The binder covers a patch of a HicB-related protein from Enterobacterales where the face of a beta sheet meets neighbouring helices and loops. This surface mixes acidic side chains with aromatic and other hydrophobic ones. The binder is a nanobody, numbered sequentially along its chain rather than by an antibody scheme. Every structure and binding effect here is computed, not measured.

Target: MSKPSAPNTLEIAGQPAVISYVSELGAFRGKFLGLAGYCDFVSDSIQGLKKEGVISLREYLDDCSAAGIEPYTK

Starting nanobody: EVQLQESGGGLVQAGGSLRLSCAASGRTFGIVSVGWFRQAPGKEREFVAEIRWRRGNTYYADSVKGRFTISRDNAKNTVYLQMNSLKPEDTAVYYCAADSHIGDDYDYWGQGTQVTVSS

Predicted starting complex, target first:
């Protein structure tokens, strides 16, 4: 079953992210959608983005838990 | 609520080296990344280097690869930019900047430190 998606969107650990190439970094960047805060990740490759995204989302959720902050938008 | 303070700028001859420091204070636990940017008079601000706070992955602009090294001292919440083989074209105000998981919608920036490379 296909999902509605914006161009250049990837799902990582059940969470959608917008993917772009950032010339300033010389790398691909993903930014998670649907979060109350900010969570991005960077890699030289799309496959590496998936790995980095899992780690970054874990870090984000841990930081929210430690701060007592709801991680997702309502 | 993250505050950044740059230091280490100055005047140096072409071919020389300089190390910039970026000290982070305040609510640093949620930092995602710290980067260095620079701006020469009349030019747009440009990316120089970035370090991912926890993983330590580094990224560099093509113009500085092989000459500059970004690093972090975990014990001091300080990020460094080691600048080697400096060129007059590296002359600029250097800013450090940080992104954080939690906080305001804005990026956090220092006030800048001047680097001048004479020929």
């Amino acid at each position: 079953m296909s999902k509605p998606s914006a161009p250049n969107t990837l799902e990582i650990a059940g969470q959608p992210a917008v993917i772009s190439y950032v010339s300033e970094l010389g790398a691909f960047r993903g930014k998670f959608l649907g979060l109350a805060g900010y969570c991005d990740f960077v890699s030289d490759s799309i496959q590496g983005l998936k790995k980095e995204g899992v780690i970054s989302l874990r870090e984000y959720l841990d930081d929210c838990s430690a701060a007592g902050i709801e991680p997702y938008t309502k | 609520e993250v505050q950044l303070q740059e230091s280490g700028g100055g005047l140096v001859q072409a071919g020389g080296s300089l190390r910039l420091s970026c000290a982070a204070s305040g609510r640093t636990f949620g930092i995602v990344s710290v980067g260095w940017f620079r701006q020469a008079p009349g030019k747009e601000r440009e990316f120089v280097a970035e370090i991912r706070w926890r993983r330590g992955n580094t990224y560099y602009a093509d113009s500085v690869k092989g000459r500059f090294t970004i690093s972090r001292d975990n014990a001091k919440n300080t990020v460094y930019l080691q600048m080697n083989s400096l060129k007059p074209e590296d002359t600029a105000v250097y800013y450090c900047a940080a992104d954080s998981h939690i906080g305001d919608d804005y990026d956090y920036w220092g006030q800048g430190t001047q680097v001048t490379v004479s020929s």

Each round makes swaps in the reference, the best design so far.

## Round 1: R52A, R54G, N57R

If R52A, R54G and N57R are introduced, the predicted verdict is much weaker binding. In the reference, CDR2's Arg52 and Arg54 form salt bridges with the target's Asp40 and Asp63, while binder Asn57 only grazes target Glu52. The variant has no reliable pose, plausibly because alanine and glycine cannot replace those charge pairs.

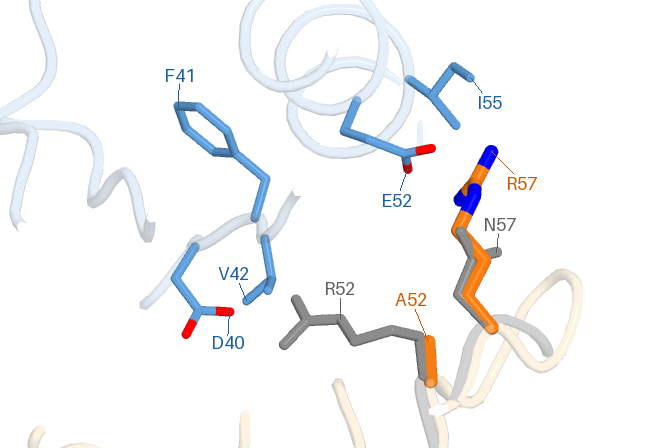
N57R and R52A laid onto the earlier pose near target Asp40 and Glu52, with old side chains gray, new ones orange and target residues blue. Each close-up shows one of several predicted models, with close polar atoms joined by dashes; the text goes by what most predictions agree on, which may be fewer bonds.

## Round 2: G30Q, S100G

Against the reference, G30Q with S100G is predicted to make a far poorer binder. Gly30 in CDR1 and Ser100 in CDR3 only brush the target's Asp63 and Tyr38, respectively, so the contacts don't explain why the pose becomes uncertain. Exchanging glycines may alter loop shape.

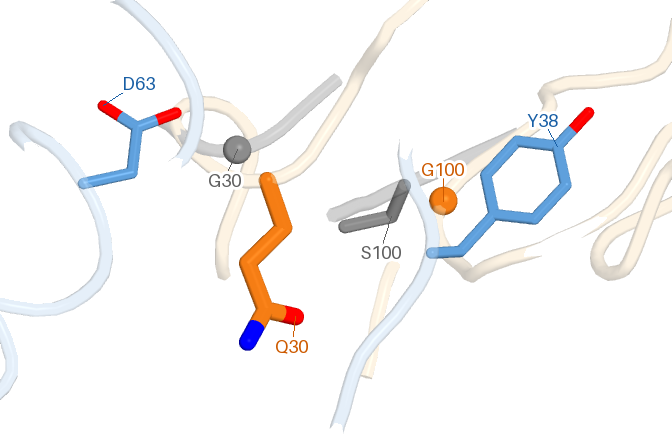
S100G and G30Q laid onto the earlier pose near target Tyr38 and Asp63.

## Round 3: G30Y, R52Q

Should the binder carry G30Y and R52Q, its predicted affinity falls sharply. No dependable pose emerges. Neutral glutamine cannot reproduce binder Arg52's salt bridge to target Asp40, but the bulky replacement for binder Gly30 could also be responsible.

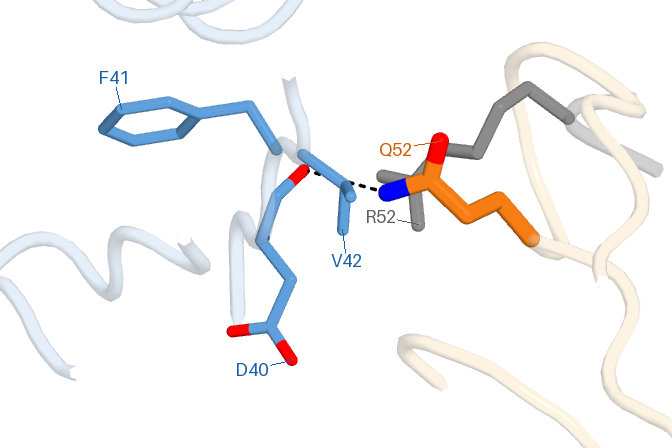
R52Q beside target Asp40, Phe41 and Val42.

## Round 4: S100L, I102F

The S100L, I102F variant gains a great deal of predicted affinity. In CDR3, Ile102 rested against target Ile69, whereas Phe102 also reaches the target's Asp63, Cys64 and Ala67. Binder Leu100, like the serine, hardly meets target Tyr38. The broad ring covering a largely nonpolar patch is the likelier cause, though neither swap is tested alone. Both enter the reference.

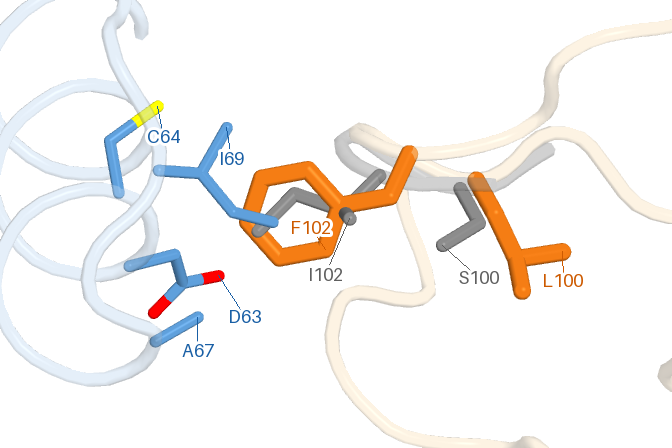
I102F and S100L with target Asp63, Cys64, Ala67 and Ile69.

## Round 5: D99R

With D99R, the computed verdict is an improvement. CDR3's Asp99 lay against target Tyr38, close to the like charge of target Asp40. Arginine keeps the tyrosine contact and forms a salt bridge with Asp40, probably turning repulsion into attraction despite the nearby target Arg29. Binder Asp105 also pairs with that Arg29. The swap is kept.

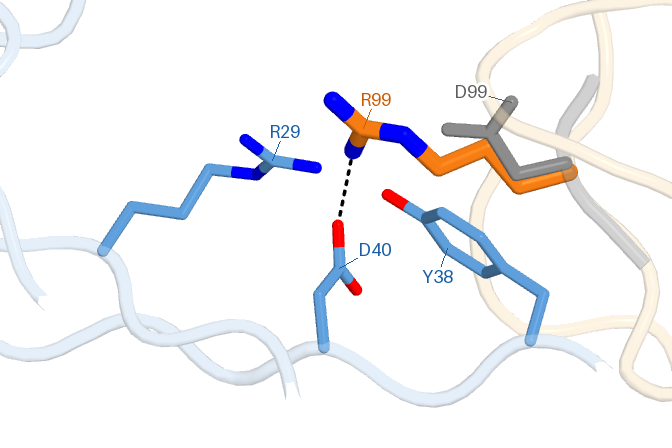
D99R among target Arg29, Tyr38 and Asp40.

## Round 6: G30R, S33R

Compared with the new reference, G30R plus S33R is predicted to leave a much poorer binder. Neither CDR1 position had a firm hold on the target, and the variant cannot be placed with confidence. Two long, positive side chains may crowd the loop.

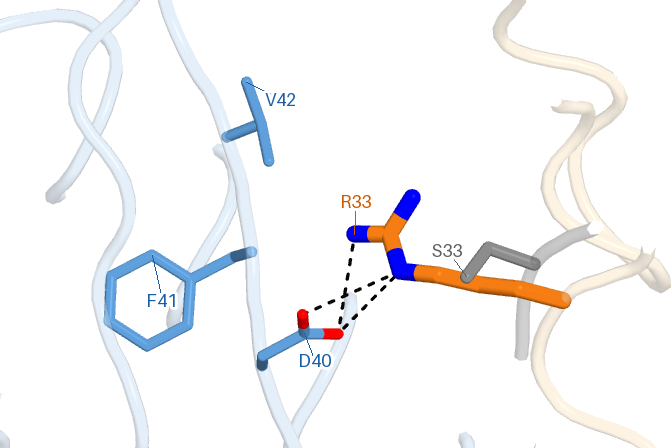
S33R near target Asp40, Phe41 and Val42.

## Round 7: G30R, S33R, R52Y

Should the binder carry G30R, S33R and R52Y, its modelled affinity drops steeply. Binder Arg33 bridges to target Asp40, while Tyr52 gives up the arginine's hold there to pack and hydrogen-bond with target Val42. Binder Arg30 finds no lasting partner. The binder's Phe29 leaves target Asp63 and its Asp105 leaves target Arg29, losses that may outweigh the gains.

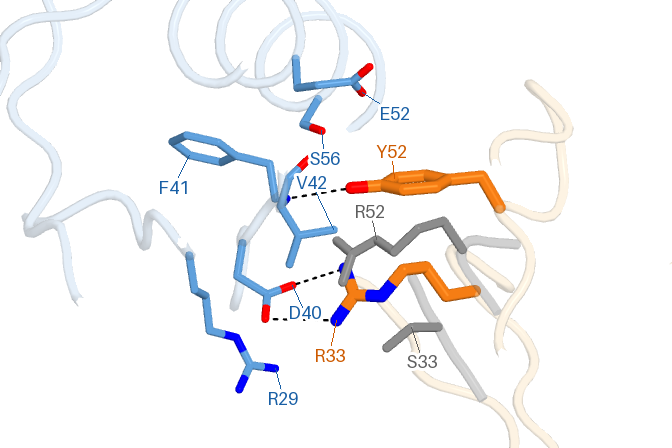
R52Y and S33R with target Arg29, Asp40 and Val42.

## Round 8: S33R

The S33R variant loses much of its predicted affinity. Where serine made no steady contact, Arg33 hydrogen-bonds to target Tyr38 and pairs with target Asp40, but binder Arg99 loses its own bridge to that aspartate. With binder Arg52 and target Arg29 also nearby, positive charge is probably overcrowded.

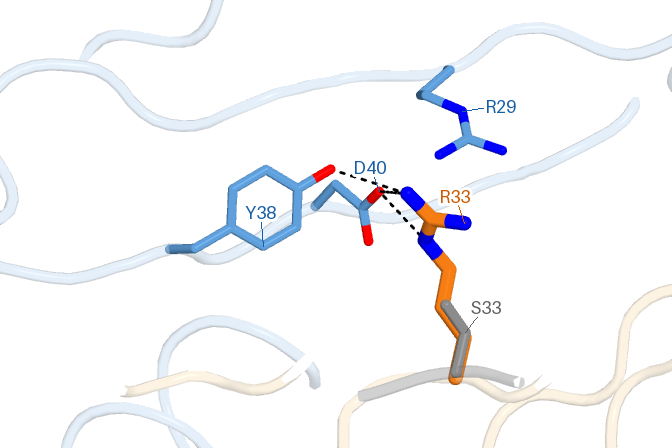
S33R among target Arg29, Tyr38 and Asp40.

## Round 9: S33R, R52Y, Y106K

If S33R, R52Y and Y106K come together, the prediction is better binding. Binder Arg33 takes over the salt bridge to target Asp40. Tyr52 lies across the target's Asp40, Phe41 and Val42 and hydrogen-bonds to its Arg29 and Asp40, while binder Glu50 pairs with Arg29.

Removing the charge at binder position 52 plausibly makes room for Arg33. CDR3 position 106 has no steady contact before or after, so its role is unclear. All three swaps are carried forward.

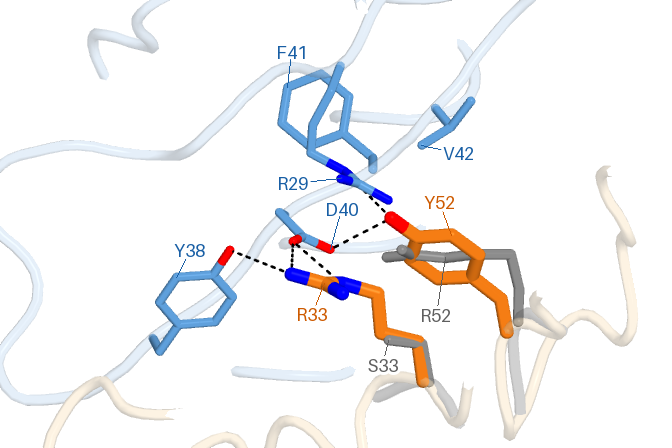
R52Y and S33R with target Arg29, Tyr38, Asp40, Phe41 and Val42.

## Round 10: G30I, Y52W, Y59D

Against this reference, G30I, Y52W and Y59D are predicted to give a far poorer binder. The pose is no longer reliable. CDR2's Tyr59 covered the target's Leu25, Ala27 and Val42, a nonpolar surface ill suited to aspartate. Tryptophan may also fit badly at binder position 52, and Gly30 changes again, so blame cannot be assigned.

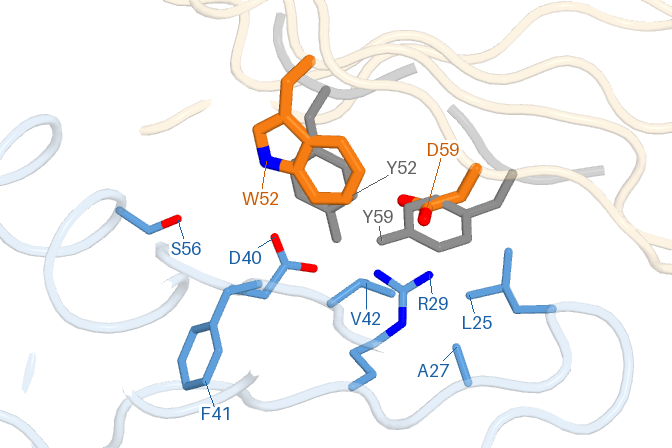
Y52W and Y59D near target Leu25, Ala27, Asp40 and Val42.

## Round 11: R54S, R99I

Should the binder carry R54S and R99I, its expected affinity holds about steady. Binder Ser54 trades the salt bridge with target Asp63 for a hydrogen bond to target Glu59. Binder Ile99 rests on target Tyr38 as the arginine did, suggesting that charge there matters less now that Arg33 serves Asp40. The reference stands.

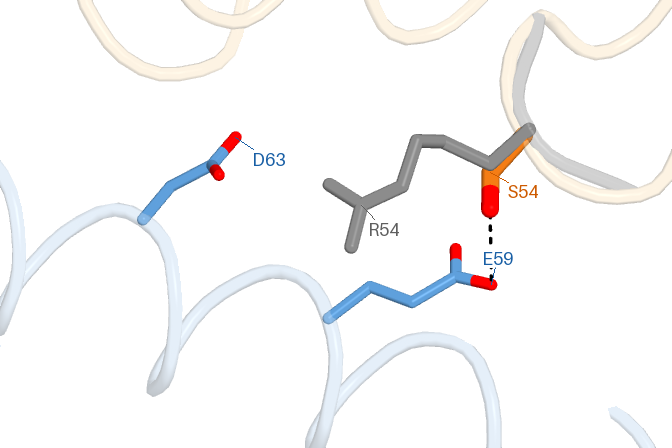
R54S beside target Glu59 and Asp63.

## Round 12: Y52L, R99K, F102L

The Y52L, R99K, F102L variant loses predicted affinity. Binder Lys99 preserves the packing on target Tyr38, but both leucines cover less than the rings they replace. Leu52 retains only target Val42, and Leu102 only target Cys64. That shrinking footprint is the likely cost.

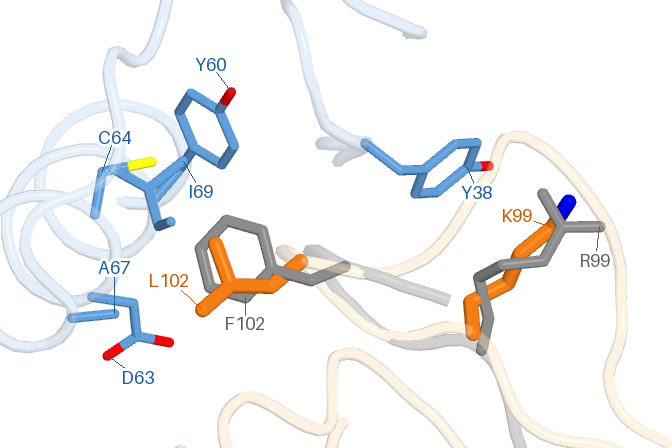
F102L and R99K with target Tyr38, Asp63, Cys64 and Ile69.

## Round 13: V32I, R33S, R99K

If V32I, R33S and R99K are introduced, the modelled verdict is weaker binding. CDR1's Ile32 settles more closely on target Tyr38 than valine did, and binder Lys99 picks up the salt bridge to target Asp40. These apparently fail to replace binder Arg33, which both paired with Asp40 and hydrogen-bonded to Tyr38.

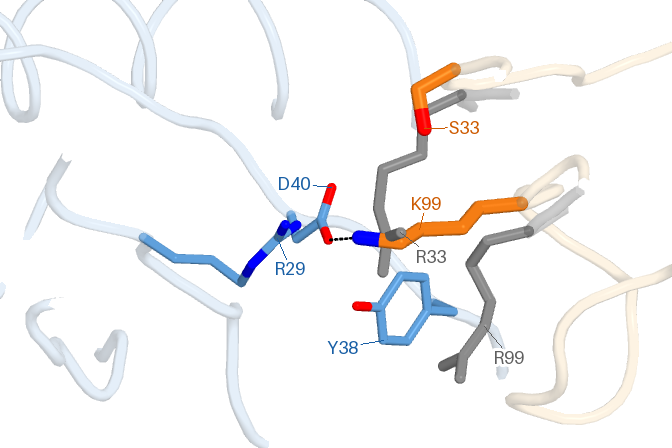
R99K and R33S near target Arg29, Tyr38 and Asp40.

## Round 14: Y52N, R55D

Next to the reference, Y52N with R55D is predicted to make a far weaker binder. Binder Asn52 loses the tyrosine's hold on the sheet. CDR2's Arg55 paired with target Glu52 and leaned on target Ile55, whereas aspartate sets negative against negative. Binder Arg54 shifts from target Asp63 to Glu52, seemingly too little to compensate.

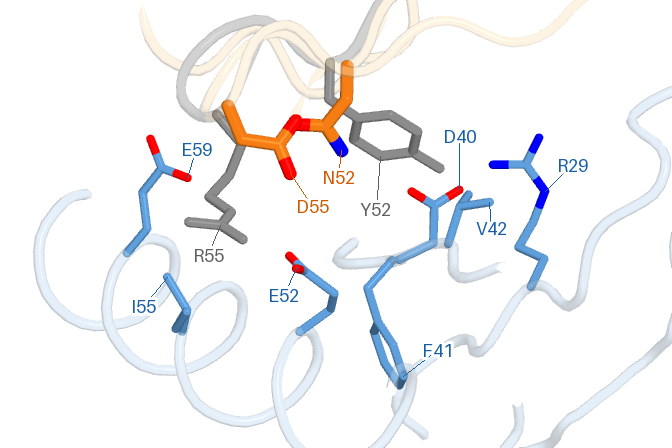
Y52N and R55D near target Asp40, Val42, Glu52 and Ile55.

## Round 15: Y52F, F102I

Should the binder carry Y52F and F102I, its computed affinity falls. Binder Phe52 still covers the target's Phe41 and Val42 but, lacking a hydroxyl, drops the hydrogen bonds to Arg29 and Asp40. Binder Ile102 keeps the same partners as phenylalanine. The contacts point to the hydroxyl, although the smaller side chain at 102 may contribute.

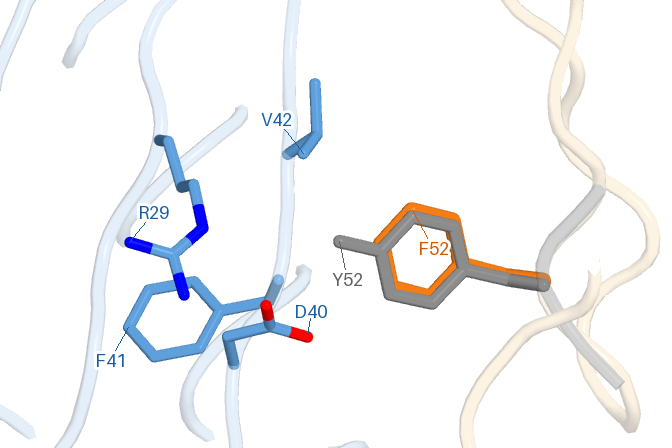
Y52F beside target Arg29, Asp40, Phe41 and Val42.

## Round 16: R33L, Y59K, L100I

The R33L, Y59K, L100I variant suffers a large loss of predicted affinity. Binder Leu33 cannot maintain the polar bonds to the target's Tyr38 and Asp40. Binder Lys59 gains a salt bridge with target Asp44 but gives up the tyrosine's contact with Leu25 and backbone hydrogen bond to Val42. Binder position 100 remains marginal, so the other two swaps are likelier causes.

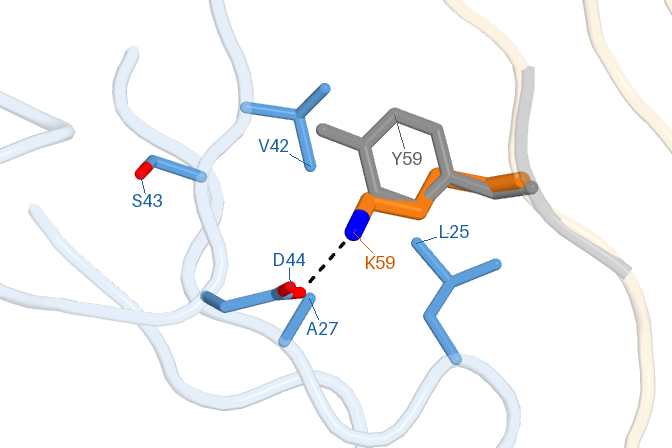
Y59K with target Leu25, Ala27, Val42 and Asp44.

## What the target wants

The best design comes from round 9. It carries S33R, R52Y, D99R, S100L, I102F and Y106K, and is predicted to bind far better than the start.

Final nanobody: EVQLQESGGGLVQAGGSLRLSCAASGRTFGIVRVGWFRQAPGKEREFVAEIYWRRGNTYYADSVKGRFTISRDNAKNTVYLQMNSLKPEDTAVYYCAARLHFGDDKDYWGQGTQVTVSS

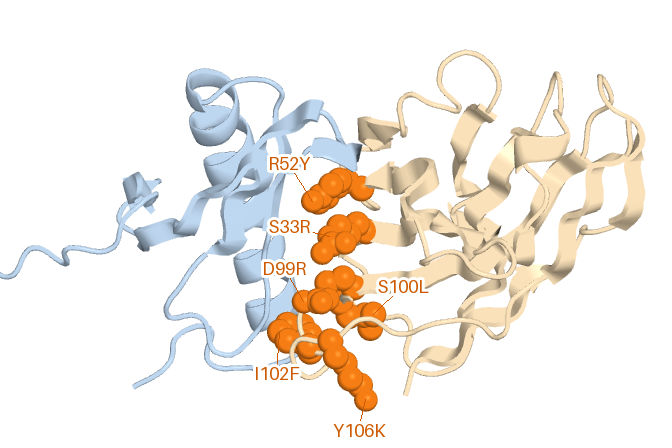
The final complex, with the target pale blue, the binder pale orange and the changed side chains as orange spheres.

Around target Asp40, the predictions favor a positive partner without crowding: binder Arg33, accompanied by Tyr52, whose ring covers the sheet while its hydroxyl can make hydrogen bonds. Binder position 99 then seems to need mainly packing against target Tyr38.

The favored design also places binder Phe102 on the patch around target Cys64 and Ile69, Tyr59 over target Ala27 and Val42, and Arg55 opposite target Glu52. Binder His101, bonded to target Tyr38's backbone and to Asp63, and framework Phe47, on target Glu24 and Leu25, sit in the interface but are never varied.

The predictions argue against adding Arg33 while the binder retains Arg52. They also disfavor smaller side chains in place of binder Tyr52 or Phe102, charges at 59, an acid at 55 and replacing Gly30, though those swaps are only tried alongside others.